User: The target is a cupin domain-containing protein from Pseudomonadota.

Target sequence: MFSQYDPKKVEWRRVTDPSCTAFHVEFDYSLLGYDLPSQRLDMMLRYVNQGHCRRHRHRASTMTLVLEGEQHLDEFQPGGTTKRIVRKAGDYAIAPVDALPHDEWGGENGGTVIYSLHAPDGIIFEYFNEDMTETWTTSIEEFVASWEKGSVYGWQPEAAGRRNVRAGPRPVTGGARNSPGPVRPG

Starting nanobody, numbered sequentially: QVKLEESGGGLVQAGRSLRLSCAASEHNEDFFLIGWFRQAPGKERESVAVIRNLIDRVSYADSVKGRFTISRDNAKKTLYLQMNSLKPEDTAVYYCAALGDIFGPIYSWGQGTQVTVSS

Predicted structure:
């Protein structure tokens, strides 16, 4: 957790996906902090260039605070309709585990949100293929490992249309431990 | 685009073994997830064996546990599926698939390789 929000001091990493045909995938994210024993992870998202996250649902209980601009959600309802949710700077929301699937972006003008996630089973997000017949989950442990390794996943430069980004030191040491996940002998 | 190419399928008698290979255009450990899936005629595609690279975790479908083993050779960019004690119900097209990031769907599927197990 930061004592004063300054977007110039956030380590942003860009995700794009030129292979997605349903909509333009582009956003920034940052890991703020985590605690594996309590199954908590705090992160930021920044919506840029009218880009979306990929379609997903939050498996974790999620607190959202909109820091700048707007967050737009198209939430898929039982029965096939969608519900538009728009949150503006200063808005707070909390959702329980296993929220409905949604499309997520910042609308025309973009926005920045902080998420605080609590995932009793360690699973934070569930993603869908285009026809929503297959799903995959992402855990806190995997999110942290991706961040710490300077990952070749998710923000791959040329294959994903991003500049090369190398892992740097972790931005936060308090509350988050540098103890890795399972270690394999080489 | 990541390219995946399966090989090693064929016709084999029940009780015998077969080894599938998947050649990838990128290093296997660079994917969030890489694994084997299969589709039998008239059925939906199912996960067979998957490696979650970021946490070094392997999972198997219950129907293949103890008989199938997934492995990889990172230097050769190759994923393997060792299939022992094959049964007629293992008859399917087997696909290699990779997922490139923690934020979404599979980047690539291979074209598939047919495995047919005769009694």

Structures and binding outcomes here are all predictions, with nothing measured.

Would P105G in the binder's CDR3 disrupt binding to the target?

Model: No, it is predicted to enhance binding. Proline rests against target W136, whereas glycine only grazes target R54, and the pose shifts. A more flexible backbone may let the loop settle better. P105G joins the running best.

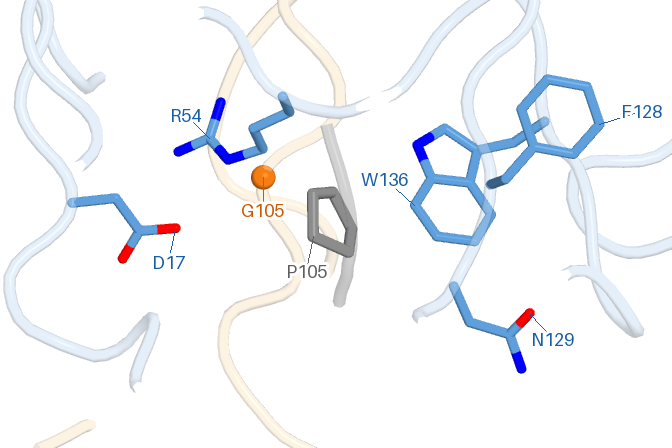
P105G near target R54 and W136, with the old side chain gray, the new one orange and target residues blue. The close-ups each come from a single predicted structure, whose polar contacts are dashed; the discussion ignores those that don't recur across predictions.

User: Is G100I, also in CDR3, an upgrade or a downgrade?

Model: Neither; a sideways move in predicted binding. Glycine skims target Y153 and isoleucine skims V152, so the added hydrophobic bulk finds little to hold. The running best stands.

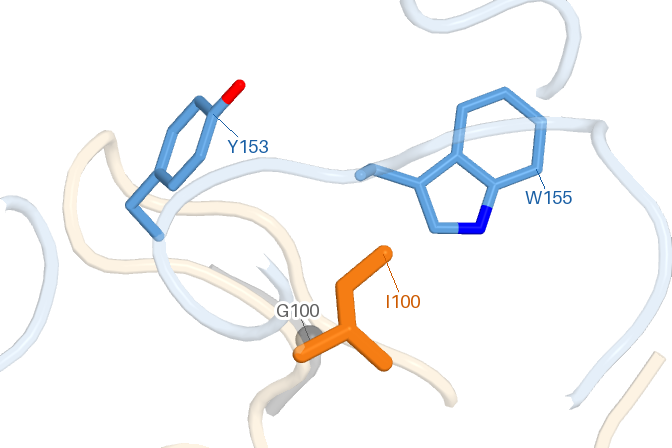
G100I with target Y153 and W155.

User: Which way does F103M in CDR3 shift affinity?

Model: Downward; predicted affinity drops. Phenylalanine nestles among target V15, F27, Y29, Y127 and F143, with a backbone hydrogen bond to R54. In a shifted pose, methionine loses Y127 and that bond. A flat ring probably fills this largely aromatic pocket better than a flexible chain, so F103 stays.

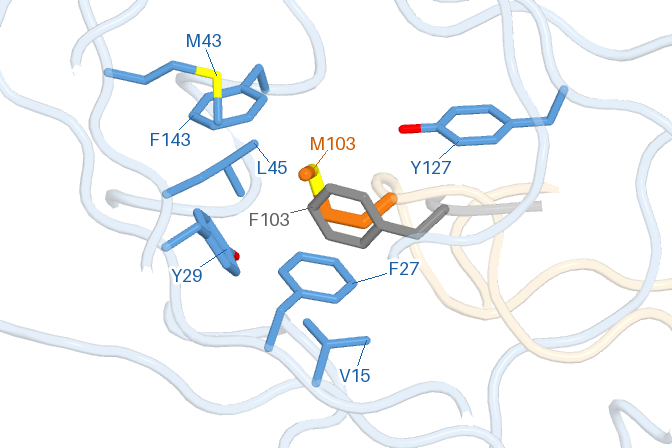
F103M among target V15, F27, Y29, Y127 and F143.

User: Does G100F leave binding intact?

Model: Yes, essentially untouched in the prediction. The ring leans on target R166 in place of glycine's faint touch on Y153, but the pose moves and binder L54 loses target A145. Neither large side chain tried here offers a net gain, and glycine remains.

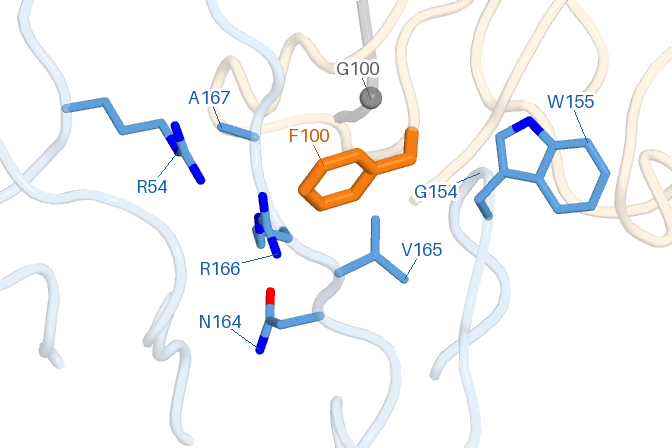
G100F with target W155 and R166.

User: Is I106V in CDR3 likely to hurt the interaction?

Model: No, the predicted interaction stays about the same. Both side chains lie against target W136 despite a shift in pose, so isoleucine's extra carbon seems dispensable. The running best is unchanged.

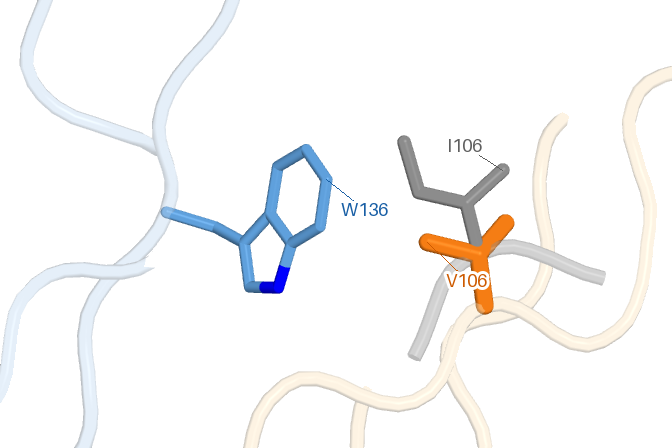
I106V beside target W136.

User: Is R52S in CDR2 bad news for binding?

Model: Yes, it is predicted to be bad news. Arginine hydrogen-bonds to the backbone of target T137 and forms a salt bridge with E142; serine manages only a hydrogen bond to E142. As the pose shifts, binder R57 abandons target E141 to take over both of arginine's contacts, apparently without making up the loss. R52 stays.

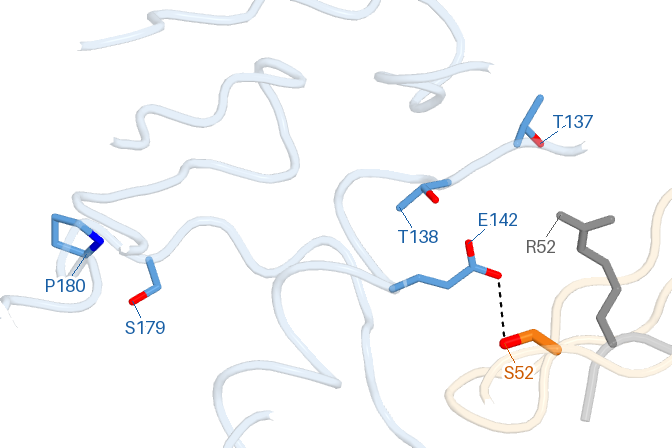
R52S with target T137 and E142.

User: Would R52Q disrupt binding?

Model: Yes, predicted binding is severely disrupted. Glutamine is longer than serine but also uncharged, and it hardly reaches target E142, retaining neither of arginine's bonds. The pose moves, parting binder F32 from target E142 and binder L99 from target W136. This site seems to need positive charge as well as reach, and R52 is kept.

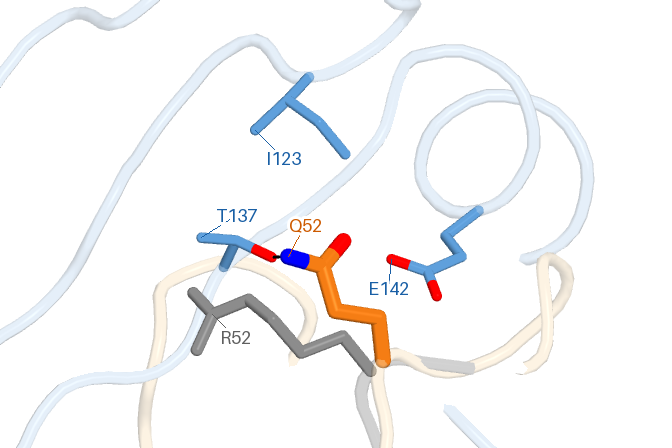
R52Q with target T137 and E142, the old binder laid onto the new pose.

User: Is R57H in CDR2 an upgrade or a downgrade?

Model: Neither; predicted binding holds level. Arginine's salt bridge with target E141 disappears, and histidine finds no lasting partner in the shifted pose. That bridge appears to matter much less than the one from binder R52. The running best keeps R57.

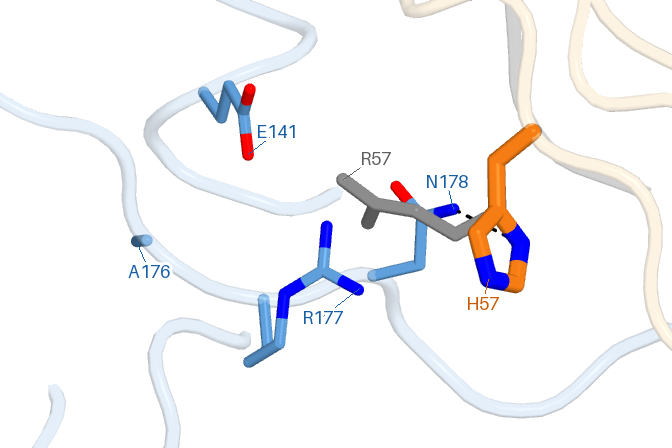
R57H near target E141.

User: In which direction does I55K in CDR2 move affinity?

Model: Sharply downward, by the prediction. Isoleucine sits against E141 and E142 on a target helix. Lysine might seem a natural partner for those glutamates, but the variant has no reliable pose, so its contacts cannot be read. Snug, branched packing may count for more than charge here. I55 stays.

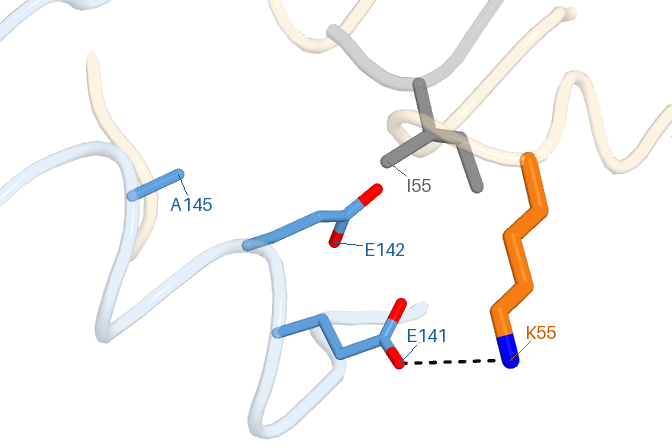
I55K with target E141, E142 and A145.

User: Does I106D leave binding intact?

Model: Yes, and it is predicted to improve it. The residue trades packing against target W136 for a salt bridge with target R54. The pose shifts and binder R45 loses its bridge to target E134, but an acid near the target's arginine plausibly outweighs that. I106D is carried forward.

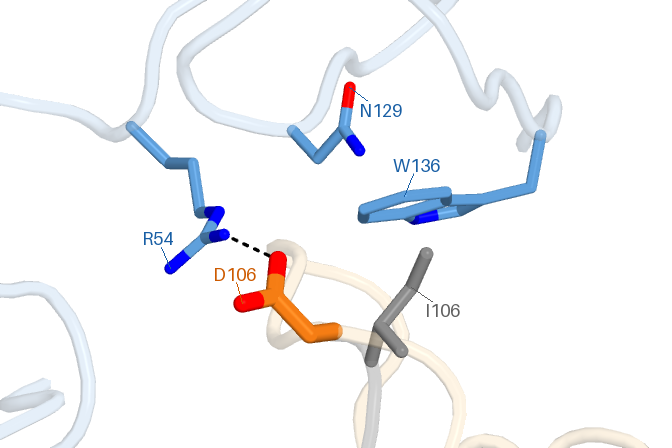
I106D with target R54 and W136.

User: Is Y107D in CDR3 likely to hurt the interaction?

Model: No, it is expected to stay much the same. Tyrosine brushes target E134, T135 and W136, while aspartate settles against W136. In the adjusted pose, binder L33 and F37 also reach that tryptophan, but binder D106 loses its salt bridge and L54 loses target E142. Gains and losses may cancel, and the running best stands.

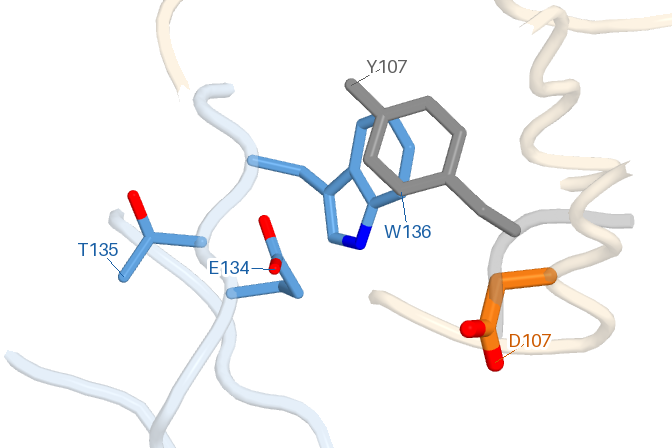
Y107D with target E134, T135 and W136.

User: Is R52S bad news now that the running best carries D106?

Model: Yes, predicted binding again weakens. Serine's hydrogen bond to target E142 replaces both the salt bridge and the bond to the T137 backbone. The shifted pose brings binder A24 against target W155 and binder F31 against G154, which seems insufficient compensation. R52 remains.

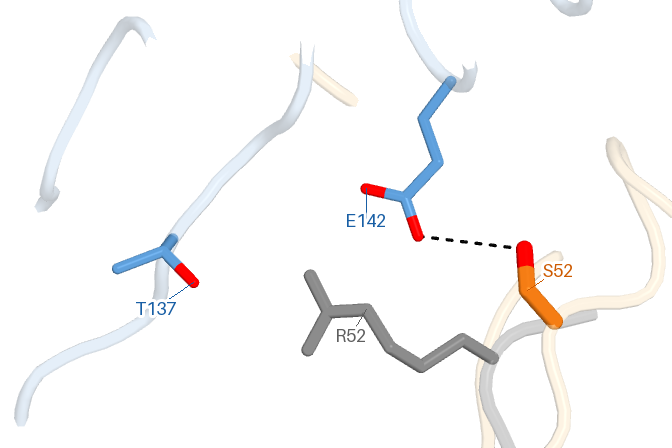
R52S beside target T137 and E142.

User: Would Y107W disrupt binding?

Model: No, it enhances predicted binding. Tyrosine's glancing contacts give way to packing against target W136, which suits a broad aromatic ring. With the change in pose, binder F32 reaches target T138, binder R45 regains target E134, and binder D101 replaces D106 as the salt-bridge partner of target R54. Aspartate also packs on W136 without a gain, so the benefit may lie in the larger ring or these rearrangements. Y107W enters the running best.

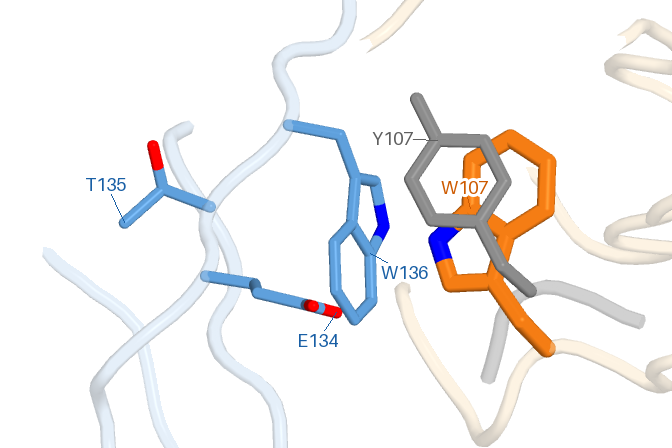
Y107W with target E134, T135 and W136.

User: Is D30G in CDR1 an upgrade or a downgrade?

Model: Neither; the prediction is about even. Aspartate only skirts target Y153 and G154, and after a shift glycine is just as loosely placed by Y153, W155 and Q156. There seems to be little to lose here. D30 stays.

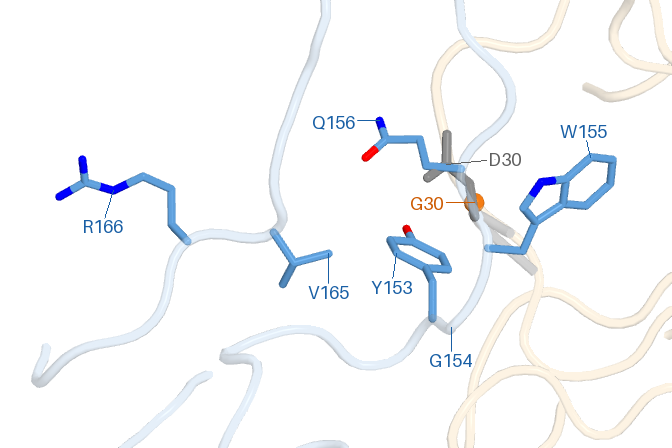
D30G near target Y153, G154, W155 and Q156.

User: Which way do F32Y in CDR1, R57K in CDR2 and G104I in CDR3 together shift affinity?

Model: Upward; predicted affinity rises, in a different pose. F32 simply packs against target T138 and E142, while tyrosine, with its added hydroxyl, hydrogen-bonds to both and to the T137 backbone. K57 preserves the salt bridge with target E141. G104 lightly touches target R54, Y127 and W136, whereas isoleucine rests on D17 and bonds through its backbone to W136. No substitution can be credited alone, and all three are carried forward.

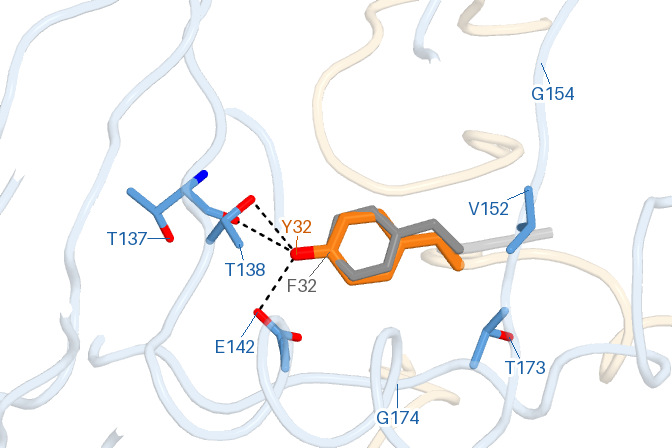
F32Y with target T137, T138 and E142.

User: Do R52S in CDR2 with I102M and I104D in CDR3 leave binding intact?

Model: No, they greatly impair predicted binding. S52 again offers just a hydrogen bond to target E142 in place of arginine's contacts. M102 keeps isoleucine's packing on target T138 and S146 and adds F143. D104 hydrogen-bonds to target S19, but gives up the backbone bond to W136 and puts a negative charge beside D17. The pose shifts, and binder F103 loses target F125. R52S is unfavorable alone in earlier rounds and repulsion may add to that, though the shares cannot be separated. None is kept.

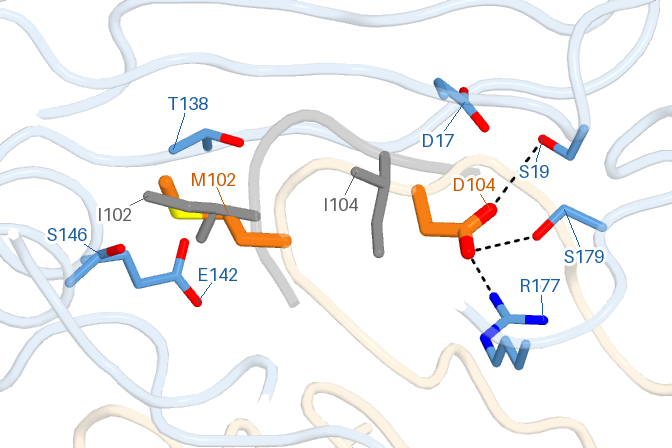
I104D and I102M with target D17, S19, T138 and S146.

User: Is Y32K likely to hurt the interaction?

Model: Yes, it is predicted to hurt it badly. Lysine keeps the hydrogen bonds to target T138 and the T137 backbone but, despite its charge, loses tyrosine's hold on E142. In the shifted pose, binder I102 gains contacts, while binder R52 loses its bond to target T137 and binder L54 leaves target A145. The ring may help position neighboring R52, which a second positive charge could unsettle. Y32 stays.

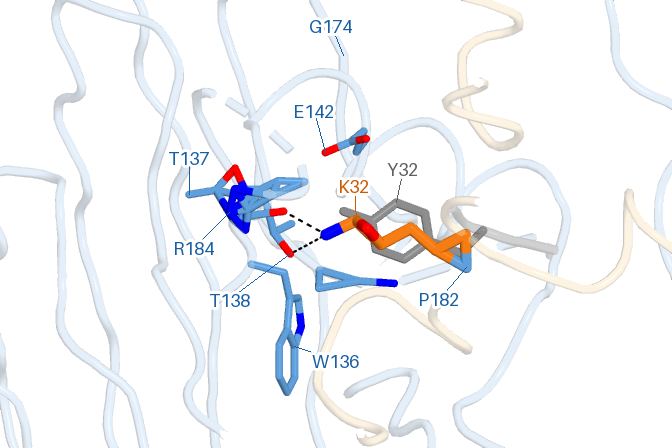
Y32K with target T137, T138 and E142.

User: Which design is best overall?

Model: The running best after the round that adds F32Y, R57K and G104I to P105G, I106D and Y107W. It is predicted to bind far better than the start, with a confidently modelled interface.

Final sequence: QVKLEESGGGLVQAGRSLRLSCAASEHNEDFYLIGWFRQAPGKERESVAVIRNLIDKVSYADSVKGRFTISRDNAKKTLYLQMNSLKPEDTAVYYCAALGDIFIGDWSWGQGTQVTVSS

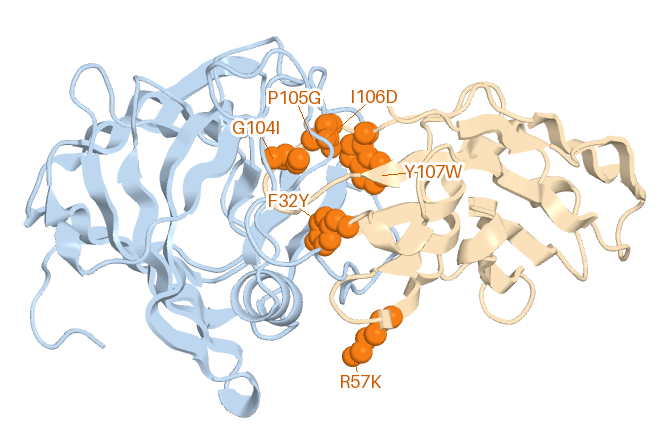
The whole final complex, with the target pale blue, the binder pale orange and side chains that differ from the start as orange spheres.

User: What does this target want from a binder?

Model: The predictions favor a firm hold on target T137, T138 and the helix bearing E142. That comes from arginine at binder 52, an aromatic ring at 32, where the best design has a hydrogen-bonding tyrosine, and isoleucine at 55. Binder L54 and I102 add packing along the helix, though L54 is never varied and I102 never alone.

In CDR3, they favor phenylalanine at 103 for the pocket of target V15, F27, Y29 and F143, and tryptophan at 107 against target W136. Glycine at 105 and aspartate at 106 also help. In the final pose their backbones bond to target S19, with G105 also reaching D17 and R54, so the original D106 salt bridge need not persist. Isoleucine fits at 104, though its own contribution is unresolved. Binder positions 30, 57 and 100 tolerate the substitutions tried, with no gain on their own.

The predictions argue against neutral replacements for R52, methionine at 103 and, more tentatively, an acid at 104 beside target D17. They also strongly disfavor lysine at 32 or 55: a nearby target glutamate is not enough to make a positive charge fit.